# Mutations in a minibinder against a glutathione S-transferase domain

The starting design was a 94-residue minibinder that laid its second and third helices against the N-terminal domain of a glutathione S-transferase from Gammaproteobacteria. All structures here, and all gains, losses and ties, were computed rather than measured.

Target: MATSPQNPAVVTRDDQEQEQVDRETDNLALYYYDTCPFCIRVLRTIERLRLKIELRDIRRVPAYREQLLQGGGSSTVPCLLIQKDDGSLDWLYESDAIMGYLEDRFA

Starting design: SIYDRELDELARELLAVANQLLARPGVSEDNVRVLQLLRRILSEFREGLRRGTVSRDEKEETISNLKNYVIFLRQELPISEEQERVFRKIMAVQ

Computed backbone of the complex, before any changes:
Amino acid sequence: MATSPQNPAVVTRDDQEQEQVDRETDNLALYYYDTCPFCIRVLRTIERLRLKIELRDIRRVPAYREQLLQGGGSSTVPCLLIQKDDGSLDWLYESDAIMGYLEDRFA
Amino acid sequence: SIYDRELDELARELLAVANQLLARPGVSEDNVRVLQLLRRILSEFREGLRRGTVSRDEKEETISNLKNYVIFLRQELPISEEQERVFRKIMAVQ
């Protein structure tokens, strides 16, 4: 029920709203690794916003690191892959930028 | 080796910093999780160094990750001069 004083409340949505959000996150994937402190911030934001985003661990699956390097130009994580309606790809680097994008779109 | 003993001692110092930061009131839940993970990484690293079971590549990867933790913590929490002295040692590791 109560959240910690330093964490924003978990978002609540009715079932129809949540179904819409879940469709709208189909175009997103997060490149990360599980011991990265900057990645942890993004993952916590995803959890708070109740988002279903595909997770691609670049240390467990070498193909994901290759995708990130070839597509985004850097193997730095976290990176959010955004597929736009026209099929083009945005590779959004930096945890603060990713968190801001997710907040702006889904909060 | 001498290098492994130096890394182990530095990991001990950073572990002490992590414990000090965790002891503060008002640390956010997210930062508690980061600090607890850092503690686990350091404990495992130290054990491996003492046993001689950490490869060169594993040392380099761990050191790089610890530098990311230093950068993260500088941004998130007030850091004392004593703690910053330890952070500078971590950042200086080759």

On binder helix 2, Glu29 and Asp30 formed salt bridges with target Arg44, and the binder's Arg33 lay close by. Further along, Val34 touched target Ile40, while Leu37 and Ile41 met target Thr35. From helix 3, Asn68, Tyr69 and Phe72 gathered around target Pro37, and Glu61 and Glu76 paired with target Arg59 and Arg41, respectively.

## Tyrosine in place of Ser28

The mutant with tyrosine at binder position 28 ranked about level with the start and was set aside. This loop residue spread across target Ser4, Pro5 and Gln6 but lost its backbone hydrogen bond to Gln6. Binder Leu37 and Glu61 also lost interactions, perhaps cancelling the added packing.

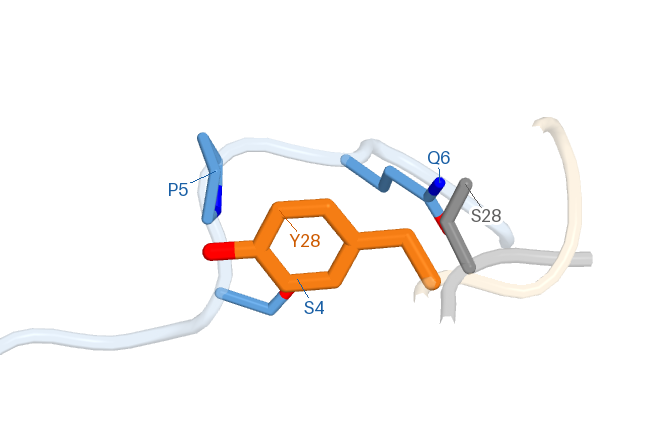
Tyrosine (orange, new) in place of Ser28 (gray, old), with target Ser4, Pro5 and Gln6 in blue. Throughout, dashed lines are the polar contacts of just the one model drawn; the discussion ignores those that don't recur across predictions.

## Histidine in place of Leu37

Histidine at this helix 2 position ranked lower than the start. Leucine had rested on target Thr35, whereas histidine touched target Ile40 instead. A flat, polar ring may be a poor match for these methyl-bearing side chains.

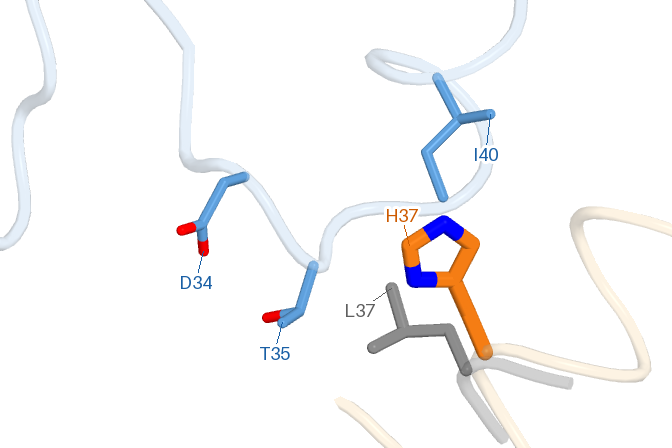
Histidine in place of Leu37, with target Asp34, Thr35 and Ile40.

## Tyrosine in place of Gly26, glutamine in place of Asp30, valine in place of Tyr69

Together, these mutations ranked far lower than the start, and the binder could not be placed reliably. Gly26 had only grazed target Gln6, but Asp30 had paired with target Arg44, and Tyr69 had covered target Pro37 while hydrogen bonding to the Thr35 backbone. Losing that ring is a plausible cause, though it was not isolated.

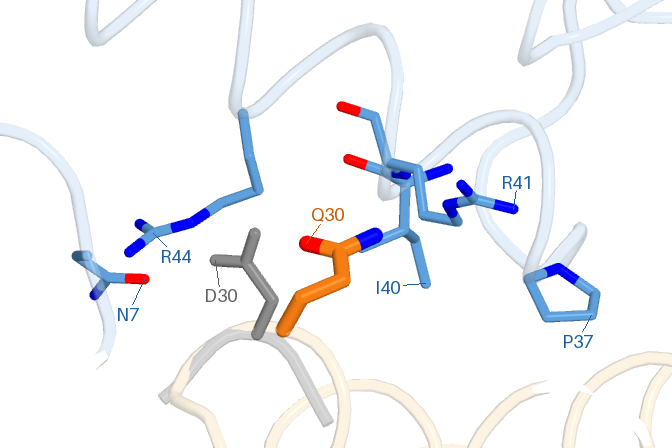
Glutamine in place of Asp30, laid onto the earlier pose, with target Ile40, Arg41 and Arg44.

## Asparagine in place of Asp30

Asparagine left the ranking essentially unchanged, so the start remained the running best. The salt bridge to target Arg44 became a hydrogen bond, suggesting that a neutral polar partner was enough here.

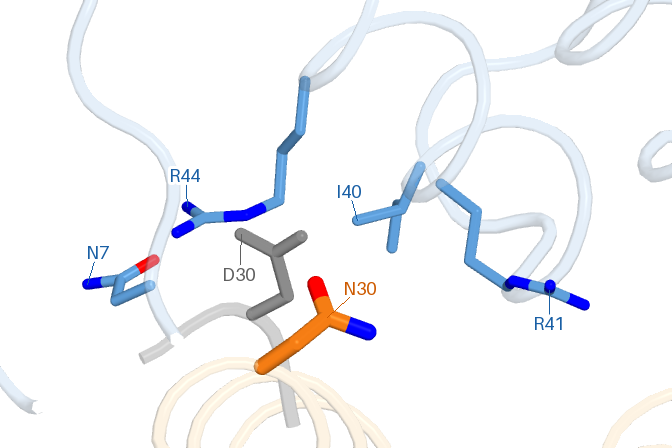
Asparagine in place of Asp30, with target Asn7, Ile40, Arg41 and Arg44.

## Valine in place of Leu37

The valine mutant ranked higher and became the running best. It kept the contact with target Thr35 and added target Ile40, while binder Asp30 gained a salt bridge to target Arg48. A shorter nonpolar side chain may have let helix 2 settle more snugly.

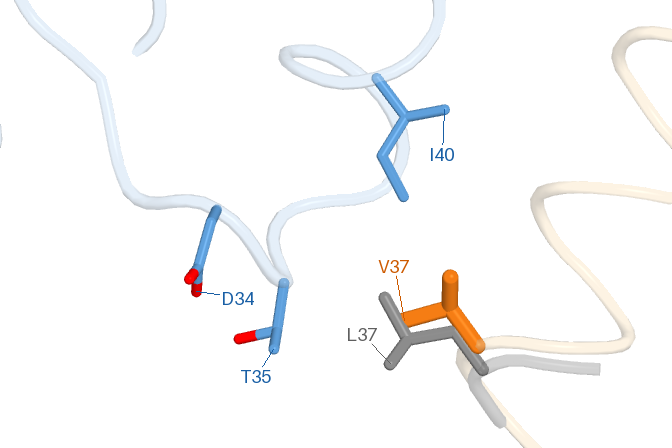
Valine in place of Leu37, with target Asp34, Thr35 and Ile40.

## Valine in place of Ile41

One turn along helix 2, valine ranked higher than the running best and was carried forward. Both old and new side chains touched target Thr35, so the contacts did not explain the gain.

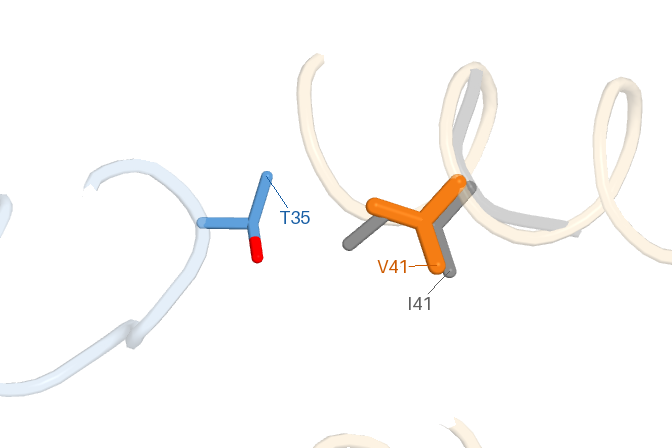
Valine in place of Ile41, with target Thr35.

## Alanine in place of Arg33, aspartate in place of Asn65, serine in place of Phe72

This triple mutant ranked higher, and all three mutations joined the running best. Ala33 still touched target Arg44, without putting a positive charge beside it. Asp65 kept a hydrogen bond to target Tyr33, gave up those to target Thr35 and formed a salt bridge with target Arg59. Ser72 stayed against target Pro37 and Phe38 and hydrogen bonded to target Arg41.

Among other shifts, binder Asn31 gained a hydrogen bond to target Arg41, and binder Asp30 lost its bridge to target Arg48. A better match to this arginine-rich surface probably helped, but no single mutation can take the credit.

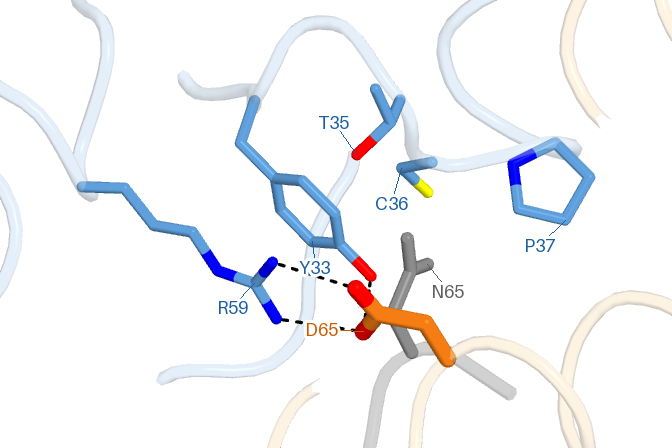
Aspartate in place of Asn65, with target Tyr33, Thr35 and Arg59.

## Serine in place of Glu29

Serine roughly tied with the running best and was not kept. Glutamate had touched target Met1 and Asn7, with a backbone hydrogen bond to the latter. Serine lost the Met1 contact but hydrogen bonded to both Asn7 and Arg44 of the target, apparently an even trade.

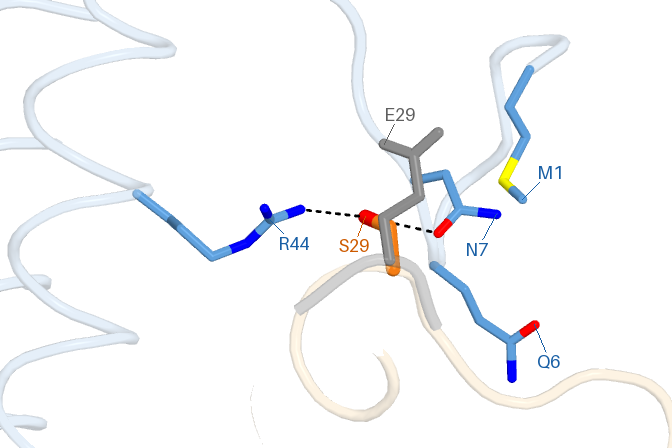
Serine in place of Glu29, with target Met1, Gln6, Asn7 and Arg44.

## Leucine in place of Val34

With leucine here, the design ranked lower than the running best. Valine had sat against target Ile40 and Arg41, while leucine met target Pro37 instead. Binder Ser72 lost its own contact with that proline, and binder Glu29 lost its backbone hydrogen bond to target Asn7. The longer side chain may have crowded the middle of the interface.

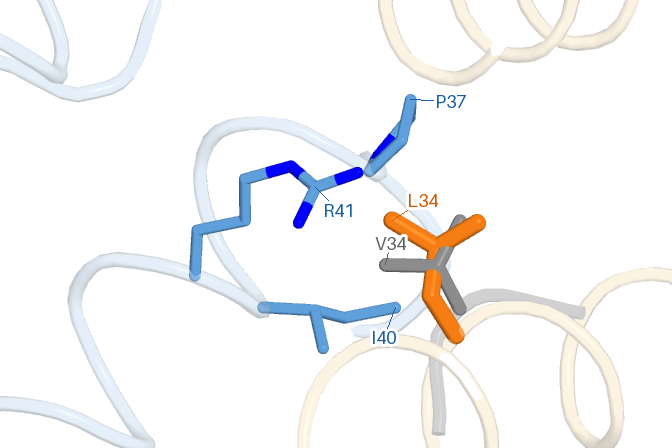
Leucine in place of Val34, with target Pro37, Ile40 and Arg41.

## Tryptophan in place of Glu61

Tryptophan on helix 3 made little difference to the ranking, and glutamate stayed. The ring lay against target Arg59 without the former salt bridge, and binder Asp65 gained a hydrogen bond to target Thr35. Aromatic rings often pack well on arginine, which may have offset the lost charge pair.

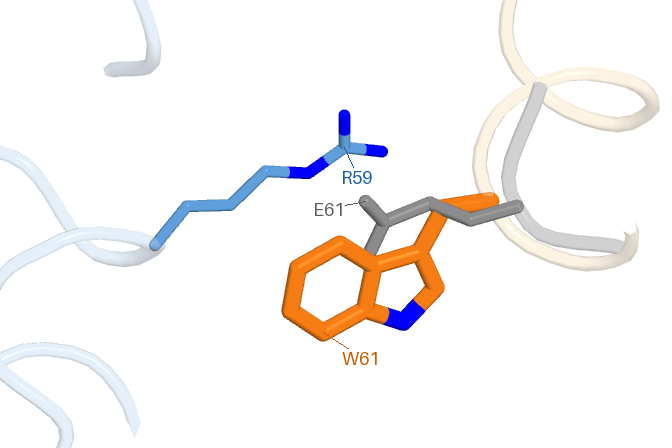
Tryptophan in place of Glu61, with target Arg59.

## Phenylalanine in place of Asp65, tryptophan in place of Tyr69, methionine in place of Ser72

These helix 3 mutations ranked far lower than the running best. Trp69 preserved tyrosine's contacts and added target Ile40. Phe65, however, made neither the hydrogen bond to target Tyr33 nor the salt bridge to target Arg59, and Met72 lacked serine's hydrogen bond to target Arg41. Binder Asn31 and Val34 lost their hold on Arg41 too. Nonpolar bulk seemed a poor substitute for these polar interactions, although the individual effects were not separated.

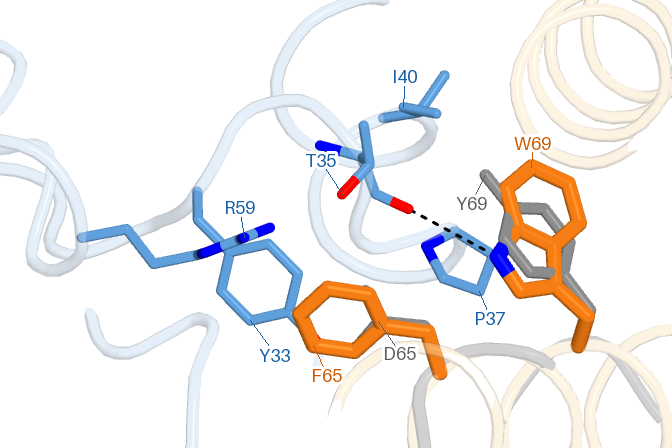
Phenylalanine in place of Asp65 and tryptophan in place of Tyr69, with target Tyr33, Thr35, Pro37, Ile40 and Arg59.

## Threonine in place of Gly26, aspartate in place of Val34, isoleucine in place of Gln75

The combination ranked far lower than the running best and gave no trustworthy model of the complex. Gly26 and Gln75 had merely brushed target Gln6 and Phe38, whereas Val34 had nestled against target Ile40 and Arg41. Putting a charge in that packed site is the likeliest explanation, but aspartate was not tried alone.

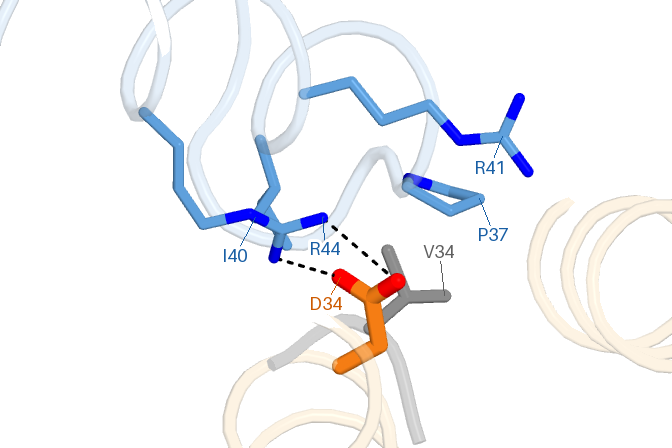
Aspartate in place of Val34, with target Pro37, Ile40, Arg41 and Arg44.

## Arginine in place of Tyr69

Arginine alone was enough to rank far lower than the running best, leaving the binder's placement uncertain. Tyrosine had engaged target Pro37 and the Thr35 backbone. Arginine presumably suffered from offering the proline no aromatic face and from bringing positive charge toward the target's arginines.

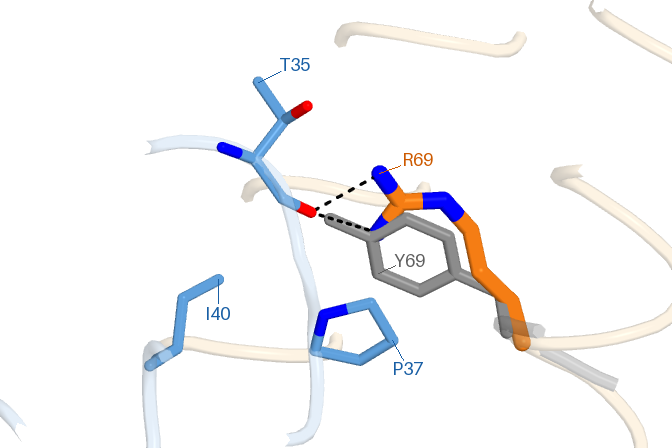
Arginine in place of Tyr69, with target Thr35, Pro37 and Ile40.

## Lysine in place of Ser72

Against the running best, the lysine mutant ranked far lower. It still touched target Pro37 and Phe38, but set a positive charge beside target Arg41, where serine had made a hydrogen bond. Binder Asn31 also lost its bond to that arginine. Repulsion probably contributed, outweighing a new salt bridge between binder Glu29 and target Arg44.

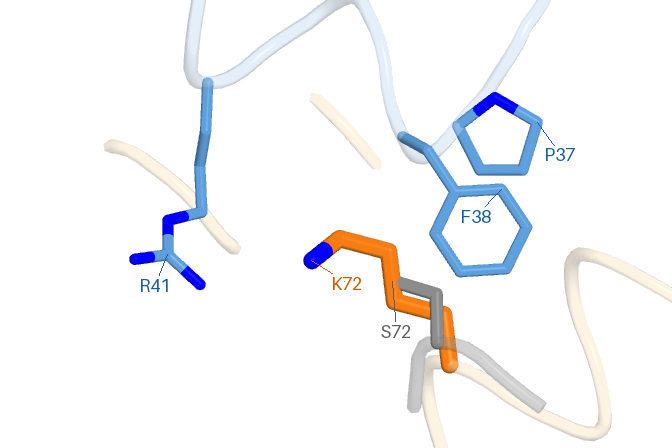
Lysine in place of Ser72, with target Pro37, Phe38 and Arg41.

## Aspartate in place of Asn31

This helix 2 mutant ranked on a par with the running best and was not adopted. The hydrogen bond to target Arg41 became a salt bridge, but binder Ser72 lost its bond to the same arginine, so the two changes may have cancelled.

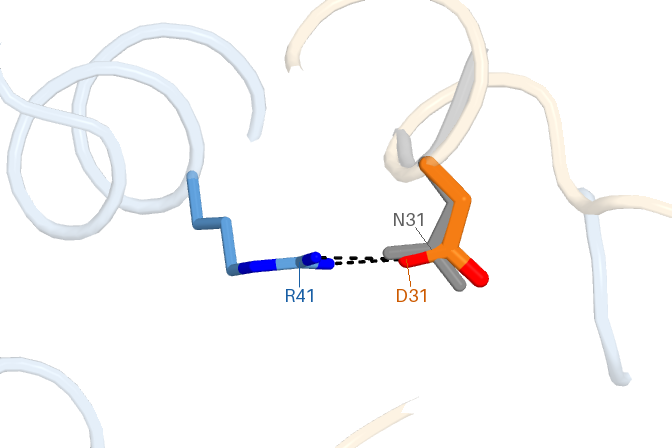
Aspartate in place of Asn31, with target Arg41.

## Phenylalanine in place of Tyr69

Phenylalanine ranked about the same, and the running best kept tyrosine. The ring lay against target Thr35 and Pro37 without the hydrogen bond to the Thr35 backbone. The ring thus appeared to matter more than the hydroxyl, though new interactions from binder Glu29 to target Arg44 and binder Asp65 to target Thr35 may have compensated.

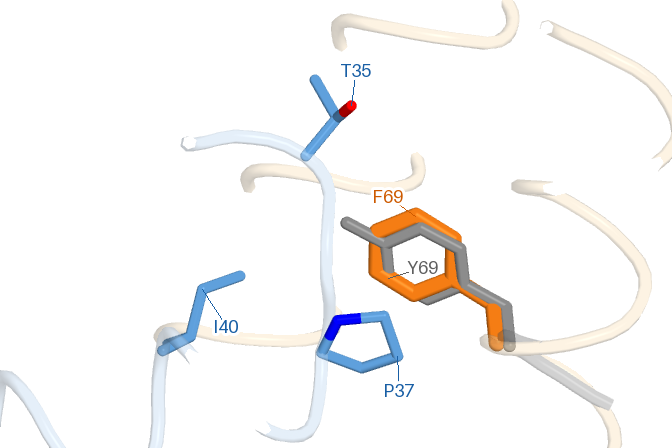
Phenylalanine in place of Tyr69, with target Thr35, Pro37 and Ile40.

## The resulting design and what the predictions favored

The best design overall ranked far higher than the start. It carried valine in place of both Leu37 and Ile41, alanine in place of Arg33, aspartate in place of Asn65 and serine in place of Phe72.

Final design: SIYDRELDELARELLAVANQLLARPGVSEDNVAVLQVLRRVLSEFREGLRRGTVSRDEKEETISDLKNYVISLRQELPISEEQERVFRKIMAVQ

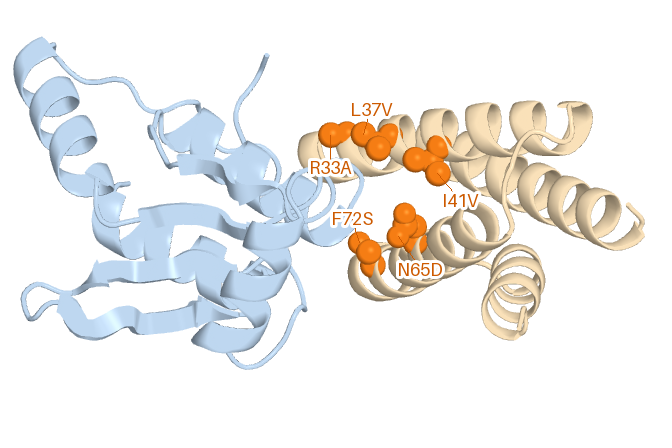
The final complex, with the target pale blue, the binder pale orange and side chains that differ from the start as orange spheres.

The predictions favored a compact nonpolar center, with valines at binder positions 34, 37 and 41 against target Thr35 and Ile40, and tyrosine or phenylalanine at 69 over target Pro37. Around it, they favored acidic or neutral polar partners for the target's arginines: binder positions 29 and 30 near Arg44, 31, 72 and 76 near Arg41, and 61 and 65 near Arg59. Binder Ala33, Asp65 and Ser72 were an improvement as a set, while positions 28 to 31 and 61 each tolerated the single substitution tried.

The predictions argued against positive charge at binder positions 69 and 72, histidine at 37 and leucine at 34. On evidence from combined mutations only, they also argued against burying a charge at 34, putting valine at 69, or trading the polar contacts at 65 and 72 for nonpolar bulk.